The target was a (+)-neomenthol dehydrogenase-like protein from commelinids.

Target sequence: MEGAIHTATSKMTALVTGANKGIGLEICRQLLSKGVMVILTARDEQRGLAAVANLQASGAFDSDVLFHQLDVADSVSVASLADFIRDQFGKLDVLVNNAGVSGLPLRPEILSSFKQVVSQNFVL

Starting minibinder: SSSDDEENEKLFKLLKKWYEILDKAEKKVKDEELRRNIKNLKEIIIQMEEQGKKEPEKLRWYVEVFEIMFNQMMKPVKKYLSQ

Structure prediction before any mutation:
């Protein structure tokens, strides 16, 4: 590896469920302000993309936040996201299940899908 | 080493403090959704204590993430704690 002055500093990566508004959105904002790379997720793509744009406009977070669609109750949706994480990042450091805290916890089969890509068994 | 151990001891004490706050709130809150949120947060603290023992070098990060979540999710609960 010739001339690489800085190997990309490994940022903590977090995924936040149900994050297009309210508590979830604010969790994303505060994580971003602490230098965490954030995958913002929501059921509704249009609202999720708008939330990402809001975060990007409110600070220097352009490359640190992205959107992916997710319905935590839909195993196909969960598997699609797990594949995306594996392909794009290799692993996920923290899963913040904001939707689950405000509602039902993740079912075991759904949690198992996320554990394939979460490097820690740290699901909040 | 010994400074890392001291920091982690403070972090475990903070987790215990948050657990006690959640336990007190659970006894005062009547709203079923908020009670479920409190129970979930208590379970997360238990998991953080277990993971913090296995991966002590990451405990500070786990606590920082949880603090953000705790502060946001406790906003609707705080009014019950002042009663």

All structures and binding outcomes here were predicted by computation, and none was measured.

Trial 1 made the binder mutation Q47->M, which basically pushed predicted binding downward. In the binder's second helix, Q47 had made no consistent contact with the target, whereas methionine reached target F122. That new hydrophobic contact did not explain the decline, and the starting design was kept.

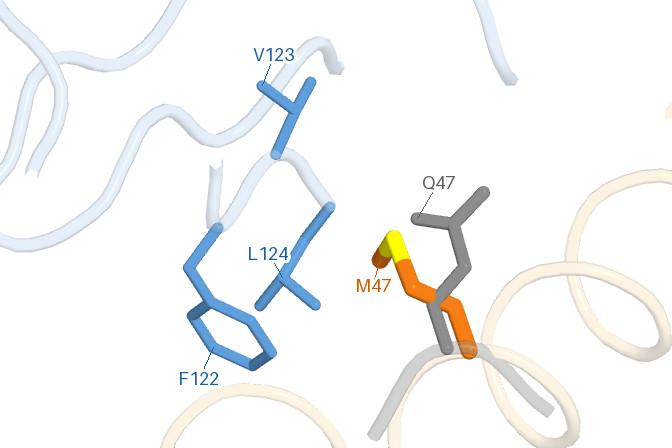
Q47->M near target F122, V123 and L124, with the old side chain in gray, the new one in orange and target residues in blue. Here and below, any dashes link polar atoms that lie close in one sampled model; the text goes by what most predictions agree on, which may be fewer bonds.

When the binder acquired E33->H in trial 2, the complex was predicted to be about as stable as before. Glutamate, in the second helix, had only grazed target S102, and histidine rested against it more fully. Closer contact with this small polar residue seemed to be worth little, and E33 stayed.

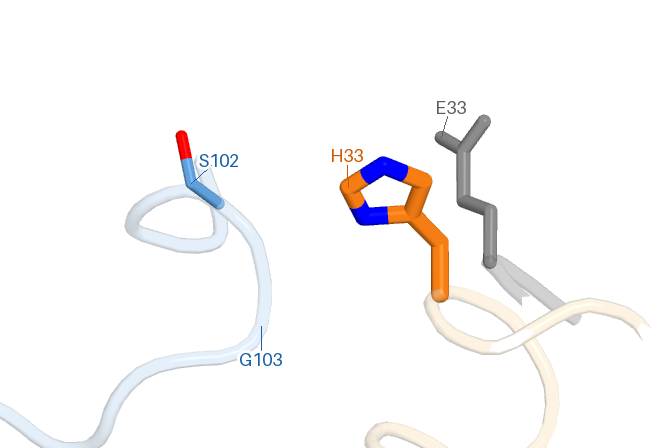
E33->H beside target S102 and G103.

In trial 3, W61->F, placed in the starting design, shifted predicted binding favorably. Tryptophan in the binder's third helix had leaned on target M12 and V36. Phenylalanine kept both and also reached V94 on a target strand, suggesting that the smaller ring fitted this hydrophobic patch better. This became the best design so far.

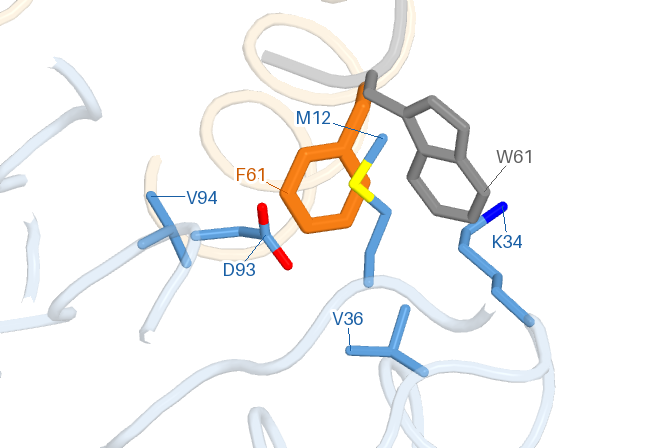
W61->F among target M12, K34, V36, D93 and V94.

Trial 4, F61->V, came in as a predicted regression from the best design so far. Valine held on to target M12 but lost V36 and V94, probably for lack of reach. The binder also shifted, bringing its K58 near the like-charged target K91 and separating its I44 from target L124, though it gained contacts with target Q120 and F122. F61 was retained.

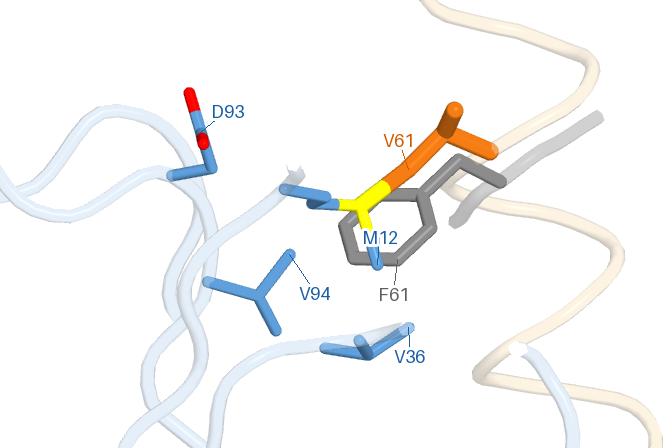
F61->V with target M12, V36, D93 and V94.

In trial 5, N37->E drove modelled binding down. Asparagine in the second helix had sat against target V101, which glutamate hardly reached, and binder Q72 lost its contact with target E26. A negative charge may have been a poor neighbor for the nonpolar valine. The mutation was dropped.

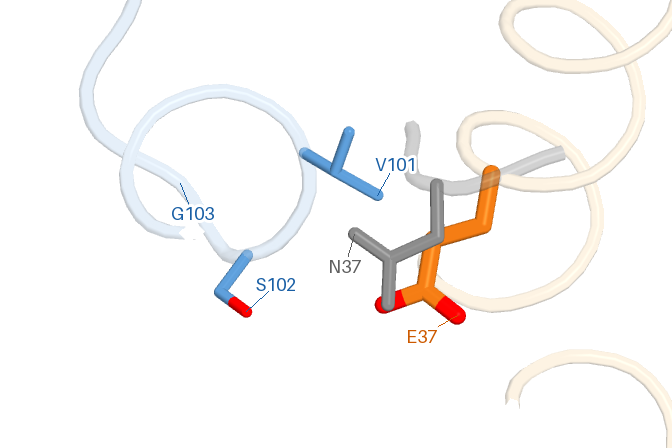
N37->E near target V101, S102 and G103.

With I68->W in the binder, the complex in trial 6 was expected to be far less stable. Isoleucine in the third helix had nestled against I27, Q30, L31 and K34 on a target helix. With tryptophan, the binder could not be placed reliably, so there were no new contacts to interpret. The large ring was plausibly too bulky for the site, and I68 stayed.

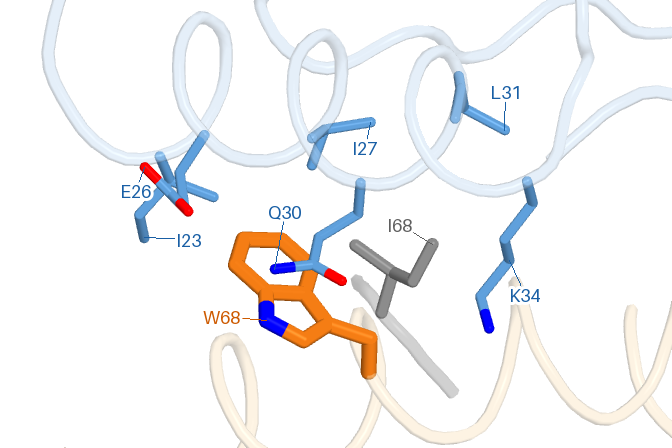
I68->W with target I23, E26, I27, Q30, L31 and K34.

Q72->L, introduced into the best design so far in trial 7, moved predicted binding in a favorable direction. In that design, the third-helix glutamine had contacted only target E26. Leucine kept that contact and added target I23 and I27, likely giving those hydrophobic side chains a better partner than a polar amide. L72 was carried forward with F61.

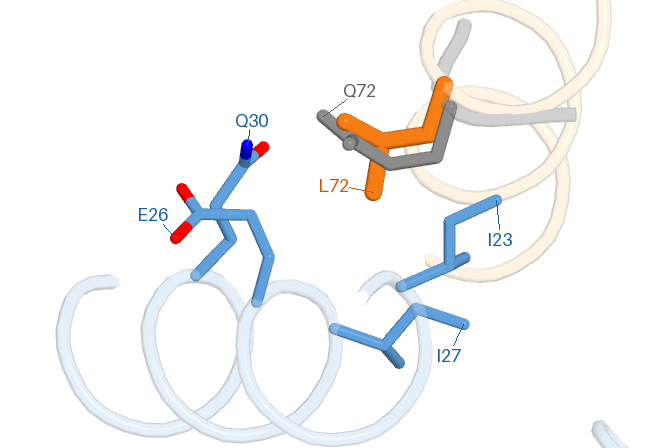
Q72->L beside target I23, E26, I27 and Q30.

Trial 8, L72->N, registered as a step back in predicted binding. Asparagine lost target I27 and only brushed I23, E26 and Q30. It is close to leucine in shape but polar, which supported the idea that this position benefited from a nonpolar surface. Leucine remained.

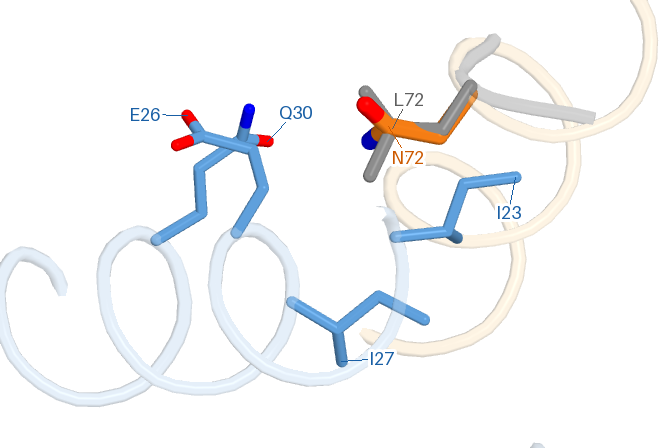
L72->N beside target I23, E26, I27 and Q30.

Put simply, F61->D in trial 9 lowered predicted binding. Aspartate touched target M12 but gave up V36 and V94, although binder Y62 picked up the V94 contact. A short, charged side chain was presumably ill suited to covering this greasy patch, and F61 was kept.

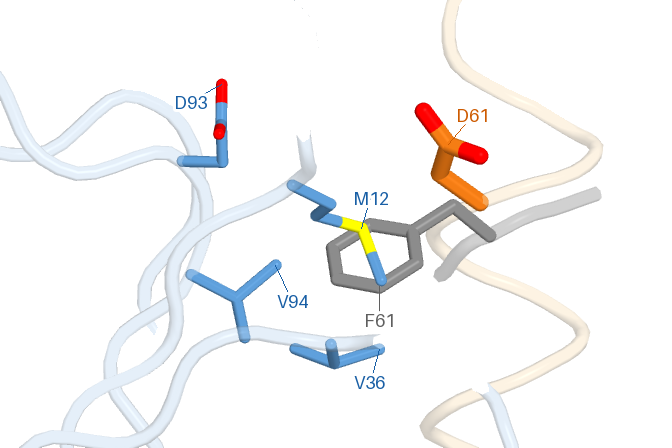
F61->D with target M12, V36, D93 and V94.

Once the binder took on I68->H in trial 10, the modelled complex was far less stable. Histidine formed a hydrogen bond to target Q30 and still met K34, but lost the hydrophobic I27 and L31. The binder moved as well: its I44 left target L124, and its V65 and M69 replaced Q47 and Y62 against target F122. The hydrogen bond apparently could not make up for the lost nonpolar packing, and the mutation was discarded.

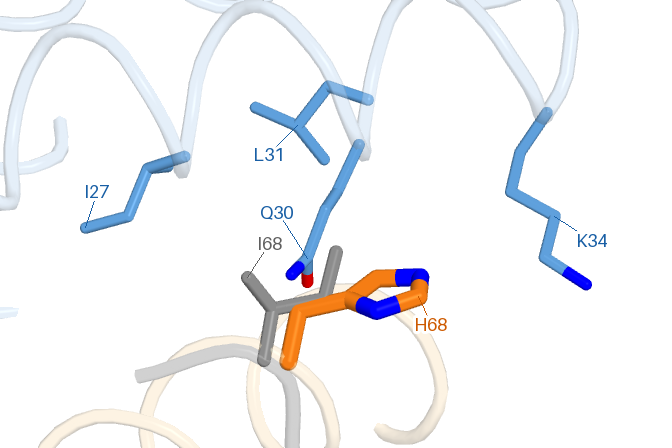
I68->H among target I27, Q30, L31 and K34.

In trial 11, F12->Y, added to the best design so far, left predicted binding about where it was. This position lay in the binder's first helix, and neither ring made lasting contact with the target, so the added hydroxyl had no evident partner there. F12 stayed.

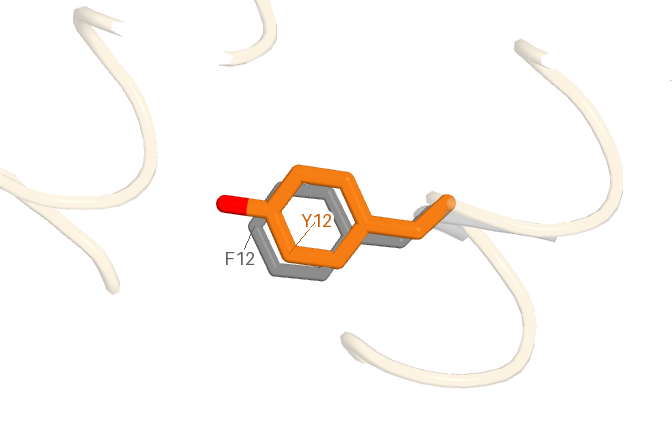
F12->Y, with no target residue close enough to be drawn.

Trial 12, F61->I, was a predicted setback relative to the best design so far. Isoleucine kept only target M12, losing V36 and V94. The binder repositioned, with its V65 taking up target V94 and its N40 replacing I44 and V65 against target L124. As with valine, being hydrophobic did not seem enough at position 61 without the reach of a flat ring, and phenylalanine was retained.

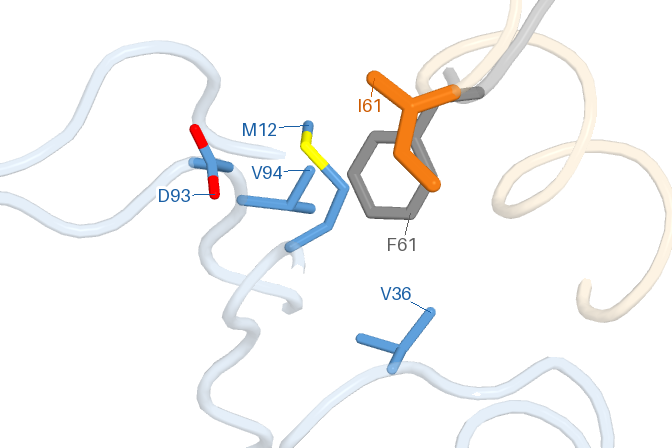
F61->I with target M12, V36, D93 and V94.

Basically, Q51->E in trial 13 moved predicted binding neither up nor down. Glutamine and glutamate both lay against target F122 from the second helix. Their similar shapes probably preserved the contact, while the new charge found no apparent partner. Q51 was kept.

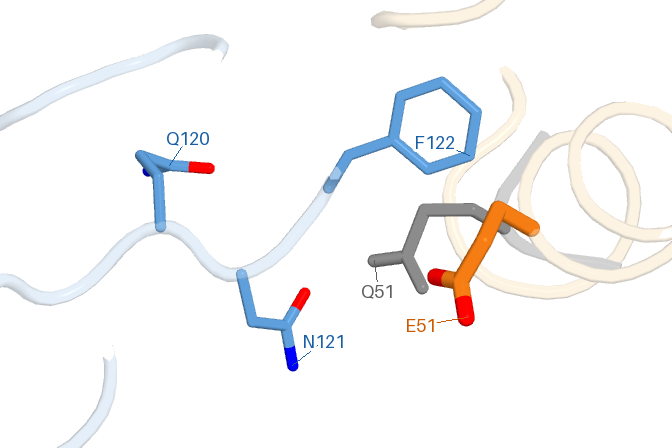
Q51->E near target Q120, N121 and F122.

Given M69->V in trial 14, the binder was expected to form a complex about as stable as before. Methionine in the third helix had touched target V96 and L124, while the shorter valine reached only L124. Binder Y62 and V65 gained contact with target V94, perhaps offsetting this loss and others at target F122 and L124. The mutation was not carried forward.

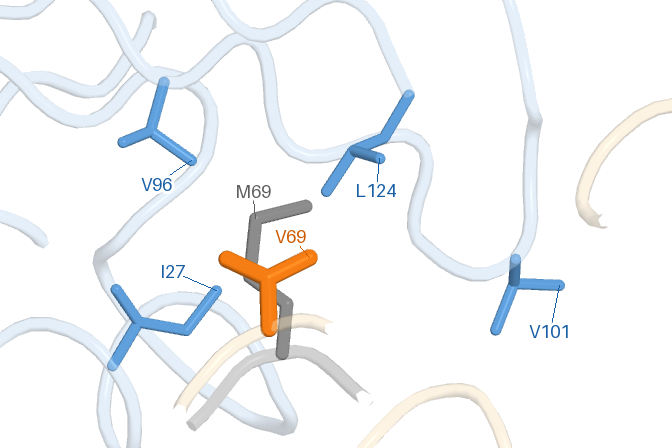
M69->V among target I27, V96, V101 and L124.

N40->F, placed in the best design so far in trial 15, left computed binding essentially unchanged. Asparagine in the second helix had hydrogen-bonded to the backbone of target G100 and V101. Phenylalanine gave up those bonds but still pressed against V101, possibly an even trade of polar bonding for nonpolar burial. N40 remained.

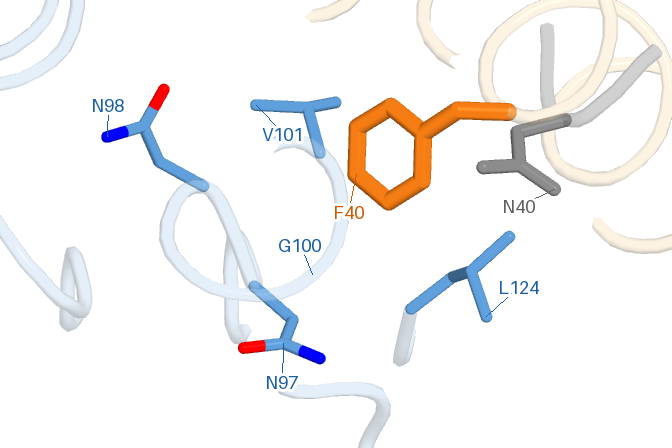
N40->F near target N97, N98, G100, V101 and L124.

Trial 16, M69->I, came in as a predicted improvement on the best design so far. Isoleucine kept target V96 and L124 and added I27 and F122. Branched like valine but a carbon longer, it may have filled this hydrophobic site better than either valine or the flexible methionine.

The binder also settled differently, which may have contributed. Its K58 formed a hydrogen bond to target S119, and its Y62 and V65 met target V94, while its I44 left target L124 and its Q47 and Y62 left target F122. I69 was carried forward with F61 and L72.

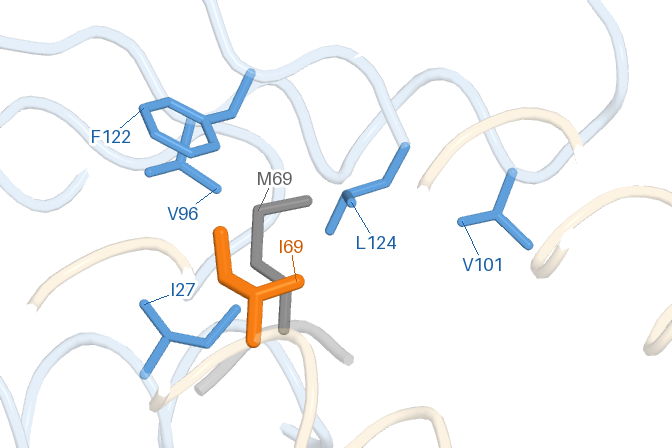
M69->I among target I27, V96, V101, F122 and L124.

In trial 17, I68->Q sent predicted binding sharply downward. Where isoleucine had fitted against target I27, Q30, L31 and K34, glutamine yielded no trustworthy bound arrangement. Its polar amide was likely a poor substitute next to target I27 and L31, echoing the histidine result. I68 was kept.

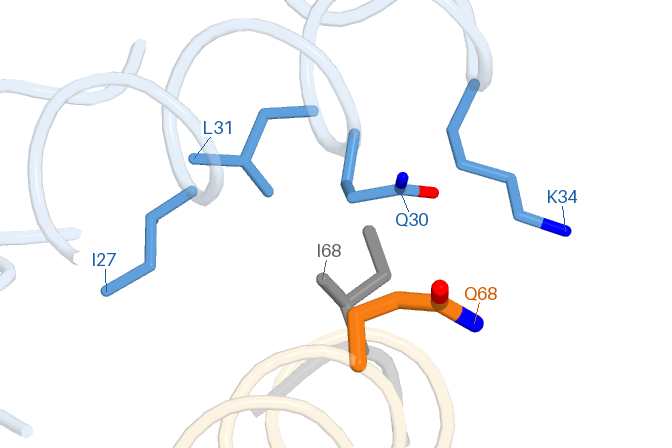
I68->Q with target I27, Q30, L31 and K34.

When the binder acquired L59->A in trial 18, the predicted stability of the complex stayed about the same. Neither side chain at this third-helix position consistently engaged the target. Binder M73 gained a contact with target L124 to no clear effect, and L59 was retained.

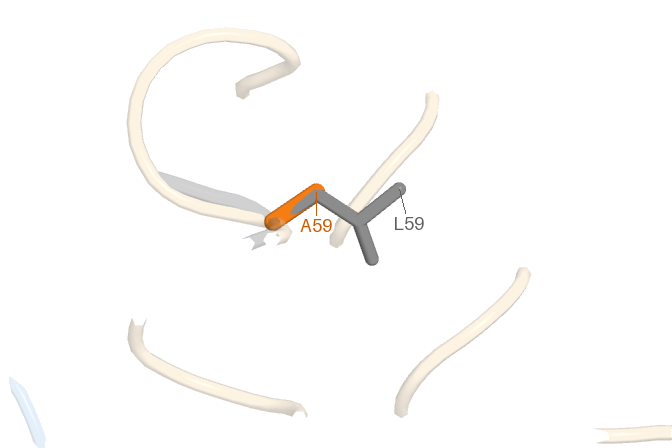
L59->A, with no target residue near enough to be shown.

The best design overall was W61->F + M69->I + Q72->L. Its predicted binding ranked far above that of the starting design, and its interface was modelled with confidence.

Final sequence: SSSDDEENEKLFKLLKKWYEILDKAEKKVKDEELRRNIKNLKEIIIQMEEQGKKEPEKLRFYVEVFEIIFNLMMKPVKKYLSQ

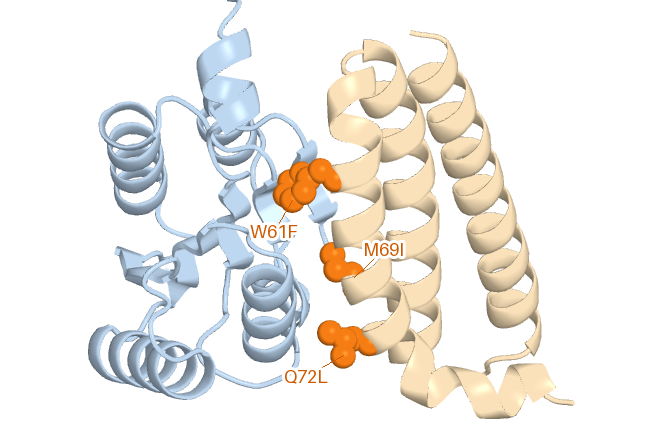
The whole final complex, with the target in pale blue, the binder in pale orange and the side chains that differ from the start as orange spheres.

Against this target, the predictions favored well-fitted hydrophobic side chains along the binder's third helix. Supporting that helix, binder I44 and M48 lay against target F122, while within it V65 met target L31, V94 and F122, and K58 formed a salt bridge with target D93. None of those binder positions was varied, so their preferences remained open. The mutations tried at binder positions 12, 33, 40, 51 and 59 made little difference, while glutamate at 37 and methionine at 47 were disfavored.

The clearest predicted preferences lay at binder positions 61, 68, 69 and 72. Position 61 did best with phenylalanine across target M12, V36 and V94, ahead of a larger ring, branched aliphatic side chains or aspartate. Position 69 favored isoleucine against target I27, V96, F122 and L124, and position 72 favored leucine over polar amides near target E26 and I27. Position 68 was the least forgiving: the predictions favored keeping isoleucine against target I27 and L31, and avoiding bulky or polar replacements.